# Nanobody variants against toxin HicA

The target is toxin HicA from Micromonospora.

Target sequence: MDQEERLQEWYRRQYHFFVSSIDRLVEAMRRHQQNVAYNDLYGVCEHYFGKPRQAASSHAVFKMPWAGDPRVNIQNDKGKAKAYQVRQVLKAIDKKEAM

Starting nanobody, numbered sequentially rather than by an antibody scheme: QVQLQESGGGLVQAGGSLRLSCAASGRLSILNIVGWYRQAPGKEREFVALIVFSYRTDYADSVKGRFTISRDNAKNTVYLQMNSLKPEDTAVYYCAAFRLSPLGGRGGFRVEDDYWGQGTQVTVSS

A model of the two together, with the target as the first chain:
């Protein structure tokens, strides 16, 4: 097996873990909104809503896919997300999935 | 862009332990898929360990039970704790971060981004 074939196998393994991890992470956030890692919430938002319209080291702003130019802001509090923003993201996910 | 920097390598006797660190610097992007890989002289680079999000982990069979990957979200740093080291663990260890997306068809995927560190040498003497 050459290096390129080995790299593709590693990427496939990583991809399967990532896809399954989104669903598990969202389900965990629905049960407990406290102590969610900021980077985890960011990754969930990027998966559902695409790259942020605005991002800095301390926050990111995601545009929602429905009319009225709505947005969700998430803030990095020493590596943690704010619980109320986790709830806002969950509501946005629920709305997107109902579309 | 993301820059990854490994540290913590060195010389250690068989049976010993080391902890490697992988710190992200520069423009922070999400490091939700981070792995450790290693390459010994004259050998192909091989997978060692993977962490997805804060806690989903996977390991190569050769290191299971001896190595533990973990993450400090406050420091945006990933660690590889290496215990019960053997001479065959001697290699340059690289951390890498990835963004992958689906490609249509039979479940293919595309590498959107991959970032690699410069590597840190681990040498295990008998």
């Amino acid at each position: 097996m050459d290096q390129e074939e080995r790299l593709q196998e590693w990427y496939r393994r990583q991809y399967h873990f990532f896809v399954s991890s989104i669903d598990r992470l969202v389900e965990a956030m629905r049960r407990h909104q406290q102590n969610v890692a900021y980077n985890d919430l960011y990754g969930v938002c990027e998966h559902y809503f695409g790259k942020p319209r605005q991002a800095a080291s301390s926050h990111a702003v995601f545009k929602m896919p429905w009319a009225g130019d709505p947005r969700v802001n998430i803030q990095n509090d020493k590596g943690k997300a704010k619980a109320y923003q986790v709830r806002q993201v969950l509501k946005a996910i629920d709305k997107k999935e109902a579309m | 862009q993301v820059q990854l920097q490994e540290s913590g390598g060195g010389l250690v006797q068989a049976g010993g332990s080391l902890r490697l660190s992988c710190a992200a610097s520069g423009r922070l992007s999400i490091l939700n898929i981070v792995g450790w890989y290693r390459q010994a002289p004259g050998k192909e680079r091989e997978f060692v360990a993977l962490i997805v999000f804060s806690y989903r982990t996977d390991y190569a069979d050769s290191v299971k039970g001896r190595f533990t990957i973990s993450r400090d979200n406050a420091k945006n740093t990933v660690y590889l704790q290496m215990n019960s080291l053997k001479p065959e663990d001697t290699a340059v260890y690289y951390c890498a971060a990835f963004r992958l997306s689906p490609l249509g068809g039979r479940g293919g995927f595309r590498v959107e981004d991959d970032y690699w560190g410069q590597g840190t040498q681990v040498t295990v003497s008998s």

All structures and binding outcomes here come from computation, not experiment.

Round 1. In the binder's CDR2, Leu50 to His is paired with Phe53 to Tyr. Leu50 rests on target Gln14 and Phe17, while Phe53 sits among Phe18, Ser21, Ile22, Leu25, Asp40 and Gly43. The pair is predicted to destabilize the complex, and the starting design remains the incumbent. The variant cannot be placed reliably. Both mutations bring polar groups to largely nonpolar surfaces, so either could be responsible.

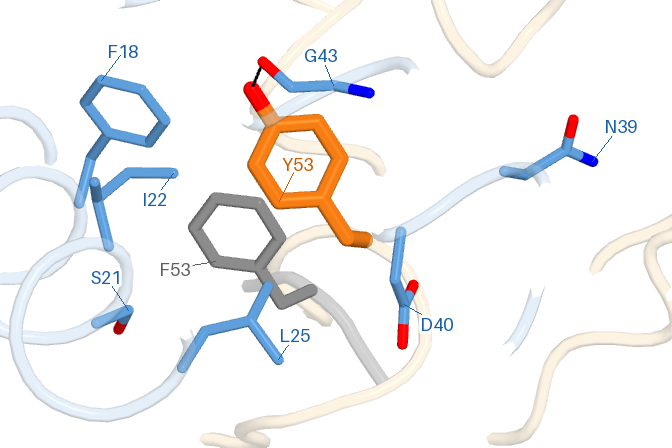
Binder Phe53 to Tyr near target Phe18, Ile22 and Leu25, with the old side chain gray, the new one orange and target residues blue. These views use one predicted model apiece and draw its polar contacts as dashes; the text counts only contacts that most of the models share.

Round 2. Binder Phe53 to Ser comes with Ser54 to Asn, which replaces a serine hydrogen-bonded to target Asp40. Predicted affinity is far lower, and no dependable binding geometry emerges. Losing the ring probably leaves the hydrophobic patch uncovered, though the two mutations cannot be separated.

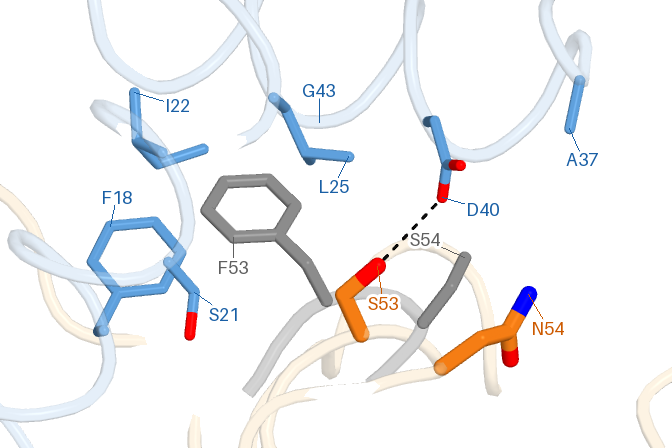
Binder Phe53 to Ser and Ser54 to Asn, with target Phe18, Ile22, Leu25 and Asp40.

Round 3. Binder Phe53 to Asn, alone, replaces the ring beside target Ile22 and Leu25 with a small amide. This is expected to reduce affinity sharply. The binder's placement is again uncertain, but the loss now traces to one position, which likely needs a large nonpolar side chain.

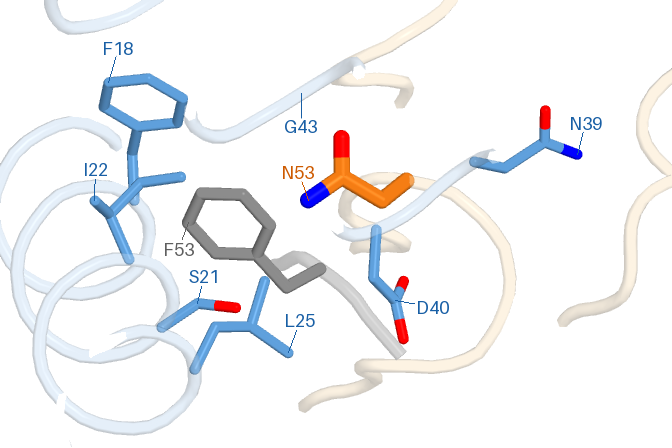
Binder Phe53 to Asn among target Phe18, Ser21, Ile22 and Leu25.

Round 4. Binder Tyr59 to Asn changes a CDR2 residue that only grazes target Arg13. Predicted affinity is essentially unchanged, and the incumbent stays. Asn59 makes equally marginal contact, suggesting that this position contributes little.

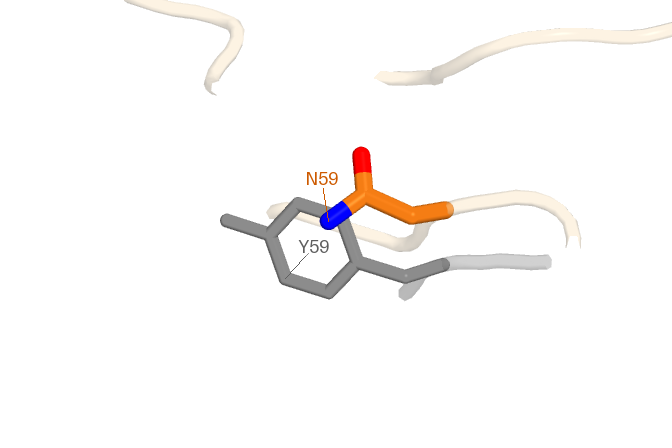
Binder Tyr59 to Asn, with no target residue near enough to draw.

Round 5. Binder Tyr55 to Trp enlarges a CDR2 side chain that just reaches target Leu25. The mutation is predicted to stabilize the complex and joins the incumbent. Trp55 lies against target Ser21, Arg24 and Leu25, and binder Arg56 gains a hydrogen bond to the backbone of target Phe17. The broader indole probably covers helix surface that tyrosine leaves open.

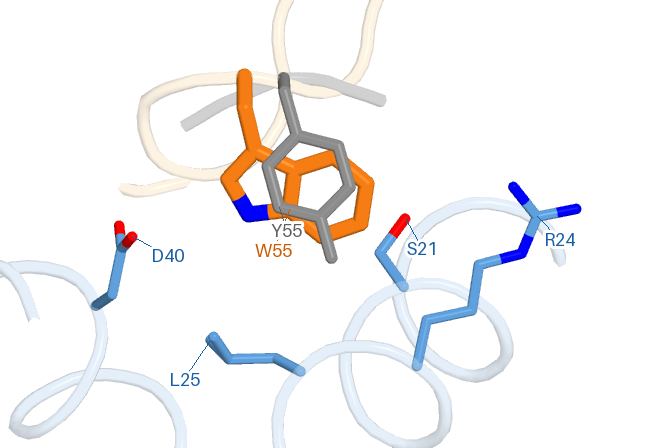
Binder Tyr55 to Trp beside target Ser21, Arg24, Leu25 and Asp40.

Round 6. Binder Phe98 to Tyr adds a hydroxyl to a CDR3 ring touching target Tyr11 and Gln14. Predicted affinity is lower. Tyr98 keeps both contacts and hydrogen-bonds to Gln14, and binder Phe47 meets target Trp10. However, binder Ile30 and Arg45 lose their packing against target Tyr42 and Trp10, and binder Asp114 loses its hydrogen bond to target Tyr11. Making room for the hydroxyl may shift the wider interface.

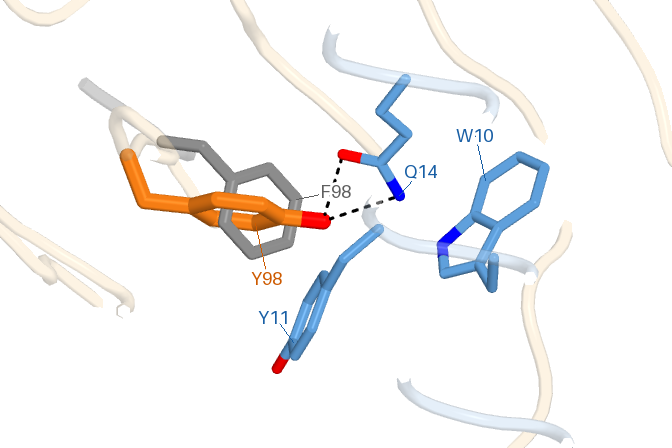
Binder Phe98 to Tyr with target Trp10, Tyr11 and Gln14.

Round 7. Binder Asn32 to Asp alters a CDR1 amide that hydrogen-bonds to the backbone of target Asn39. The change is predicted to destabilize the complex severely. Asp32 finds no lasting partner, and binder Ser54 loses its backbone hydrogen bond to target Asp40. New contacts from binder Leu31 to target Phe18 and Glu46, and from binder Val52 to target Ser21, do not compensate. The site likely needs a hydrogen-bond donor, which a carboxylate lacks.

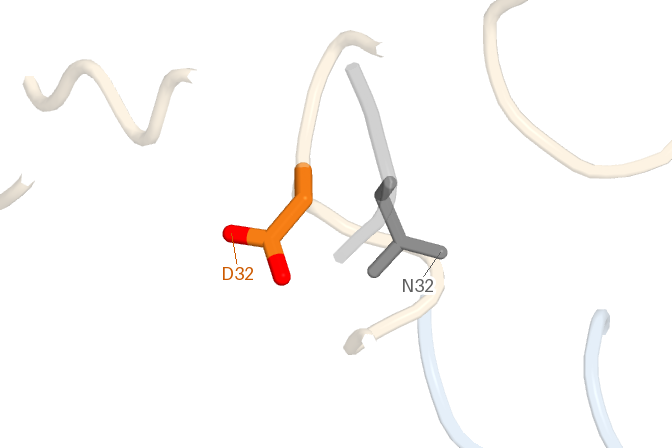
Binder Asn32 to Asp, with the old binder overlaid on the new pose and no target residue within drawing range.

Round 8. Binder Arg56 to Ser shortens a CDR2 residue that hydrogen-bonds to target Ser20, Ser21 and the Phe17 backbone and lies against Arg24. This is expected to enhance affinity, and the variant becomes the incumbent. Ser56 touches target Phe17 and hydrogen-bonds to Ser21 and Arg24. Binder Phe47 and Val52 gain contact with target Arg13 and Ser21, while binder Phe53 leaves target Phe18 and Gly43 and binder Ser54 loses its backbone bond to target Asp40. Relieving repulsion between the two arginines plausibly outweighs the losses.

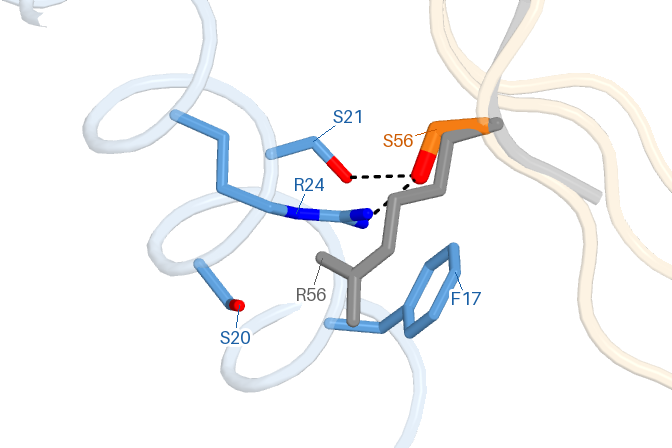
Binder Arg56 to Ser facing target Phe17, Ser20, Ser21 and Arg24.

Round 9. Binder Asn32 to Asp recurs in the Ser56 background, where the amide still bonds to the backbone of target Asn39. Again, predicted affinity is much lower. Asp32 is left unpaired, binder Leu31 settles against target Phe18, Gly43 and Glu46, and binder Pro102 and Asp114 lose their links to target His47 and Tyr11. The repeat supports the need for a donor, and repulsion from target Asp40 may contribute.

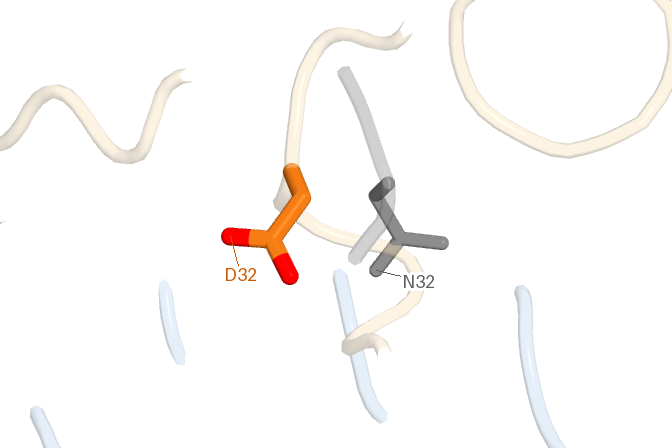
Binder Asn32 to Asp, with the earlier binder superimposed on the new pose and no target residue close enough to show.

Round 10. Binder Ile33 to Met swaps a branched CDR1 side chain resting on target Phe18 for a longer, flexible one. The swap is expected to reduce affinity. Met33 reaches target Gln14 as well as Phe18, but binder Ile30 parts from target Asn39, and binder Trp55 from target Ser21. Compact isoleucine may seat the neighboring loops better.

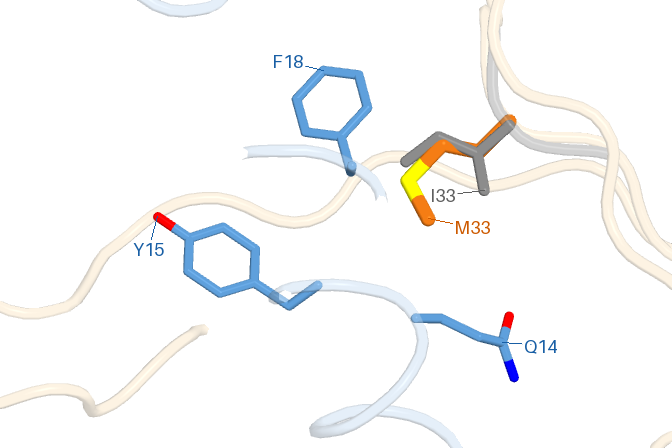
Binder Ile33 to Met near target Gln14, Tyr15 and Phe18.

Round 11. Binder Ser54 to Phe places a ring where serine now only brushes target Asp40. It is predicted to destabilize the complex strongly. Phe54 contacts target Asn39 and Asp40, and binder Phe53 regains target Gly43. Yet binder Asn32 loses its hydrogen bond, and binder Trp55 lifts from target Ser21 and Arg24. The ring probably crowds a polar site and displaces more useful contacts.

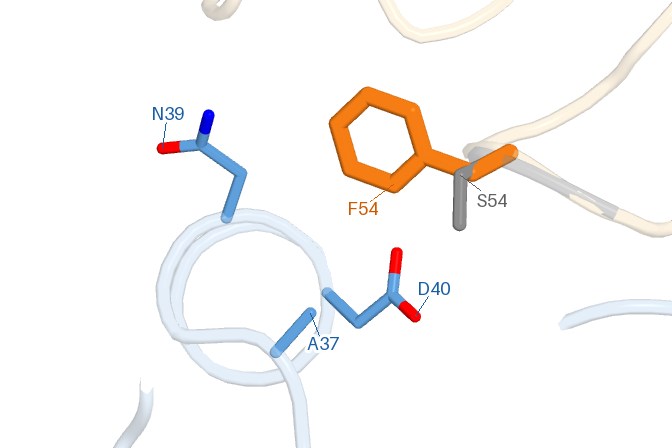
Binder Ser54 to Phe beside target Ala37, Asn39 and Asp40.

Round 12. Binder Phe53 to Arg is combined with Arg99 to Lys. Phe53 contacts target Ser21, Ile22, Leu25 and Asp40, while Arg99, in CDR3, forms a salt bridge with target Glu46 near Lys51. Predicted affinity is far lower, with no trustworthy pose to inspect. Putting a charge in the hydrophobic patch is the likelier cause, given round 3, but Lys99 is not tested alone.

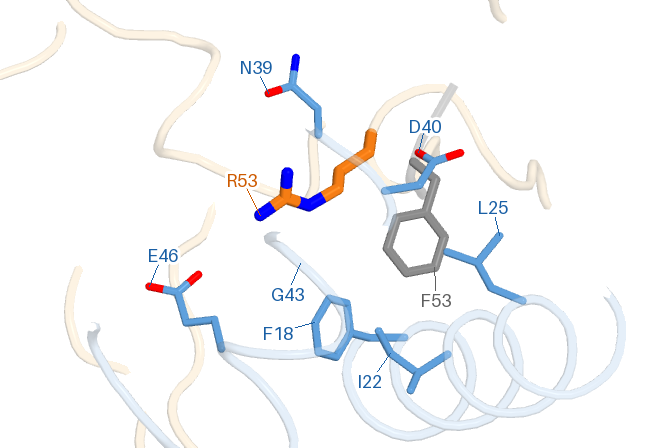
Binder Phe53 to Arg with target Phe18, Ile22, Leu25, Asp40 and Glu46.

Round 13. Binder Arg27 to Gly accompanies Leu100 to Phe. Arg27, in CDR1, has no persistent target contact, and Leu100, in CDR3, touches target Gln14 and Tyr15. Predicted affinity is higher, and both mutations carry forward. Gly27 remains out of contact, while Phe100 keeps leucine's partners and adds target Tyr11. Aromatic packing between the tyrosines is a plausible explanation, although removing Arg27 could also matter.

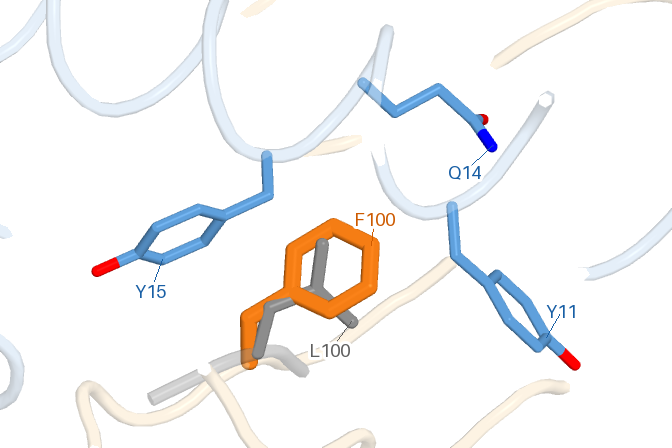
Binder Leu100 to Phe against target Tyr11, Gln14 and Tyr15.

Round 14. Binder Phe98 to Ser removes the ring lying on target Tyr11 and Gln14. Predicted affinity holds about level, so the incumbent keeps Phe98. Ser98 hydrogen-bonds to target Gln14, and binder Asp114 gains packing against target Tyr11. These may offset the missing ring without the crowding suspected for tyrosine.

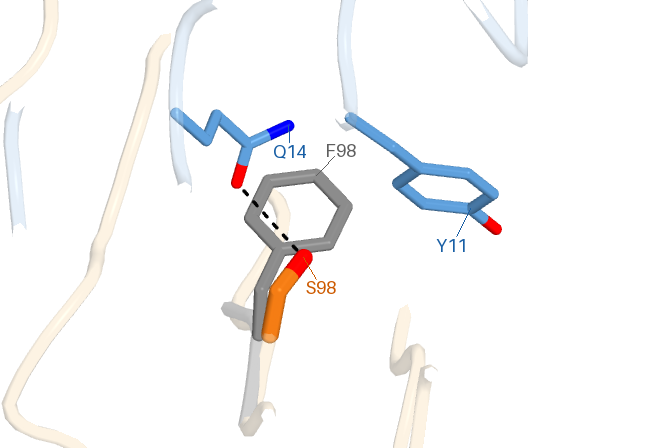
Binder Phe98 to Ser beside target Tyr11 and Gln14.

Round 15. Binder Ile30 to Gln puts an amide on a CDR1 residue that contacts target Asn39 and Tyr42. The mutation is predicted to destabilize the complex. Gln30 retains only Tyr42, and a flexible polar chain probably fits this surface less snugly.

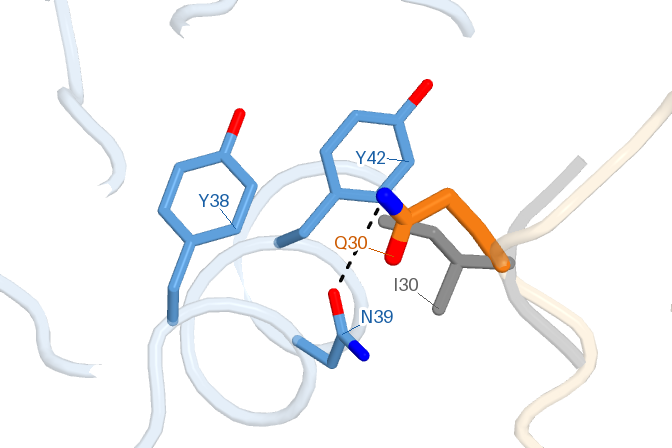
Binder Ile30 to Gln near target Tyr38, Asn39 and Tyr42.

Round 16. Binder Thr57 to Tyr and Val111 to Tyr are made together. Thr57, in CDR2, skims target Phe17, and Val111, in CDR3, rests on target Tyr11. The pair is expected to reduce affinity, and the incumbent stands. Each tyrosine keeps its predecessor's partner, so the contacts do not explain the loss.

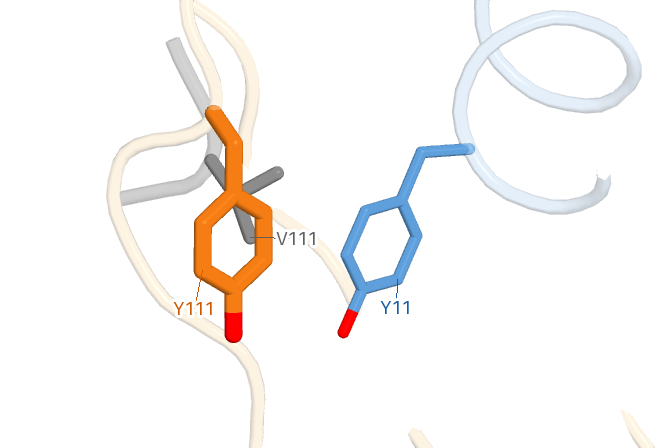
Binder Val111 to Tyr next to target Tyr11.

The best design is the incumbent from round 13, carrying Arg27 to Gly, Tyr55 to Trp, Arg56 to Ser and Leu100 to Phe. Its predicted affinity is far higher than that of the starting design.

Final sequence: QVQLQESGGGLVQAGGSLRLSCAASGGLSILNIVGWYRQAPGKEREFVALIVFSWSTDYADSVKGRFTISRDNAKNTVYLQMNSLKPEDTAVYYCAAFRFSPLGGRGGFRVEDDYWGQGTQVTVSS

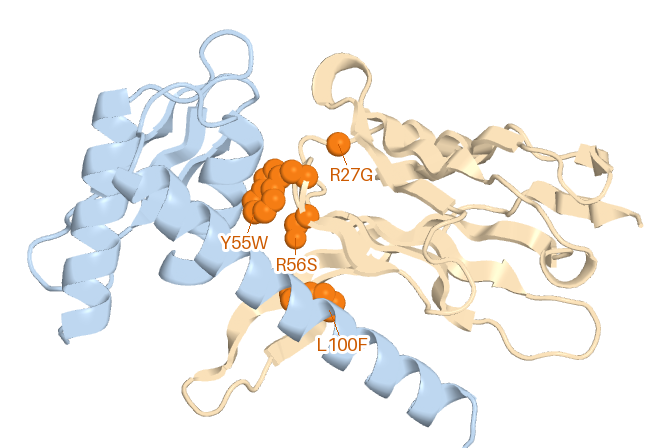
The whole final complex, with the target pale blue, the binder pale orange and side chains that differ from the start as orange spheres.

The predictions favor a binder whose CDR2 covers the target's Ser21, Ile22 and Leu25 patch with Phe53 and Trp55, and offers target Arg24 a small neutral partner, Ser56. In CDR1, they favor Asn32 bonding to the backbone of target Asn39, flanked by branched, hydrophobic Ile30 and Ile33. In CDR3, Phe100 against target Tyr11 and Tyr15 is favored, though tested only with Gly27, and position 98 accepts Phe or Ser better than Tyr. The modelled interface also retains framework packing on target Trp10 and salt bridges from binder Glu44, Asp58 and Arg99 to target Arg6, Arg13 and Glu46, none tested individually. On the binder, the predictions argue against polar or charged residues at 53, a carboxylate at 32, a bulky ring at 54 and a positive charge at 56.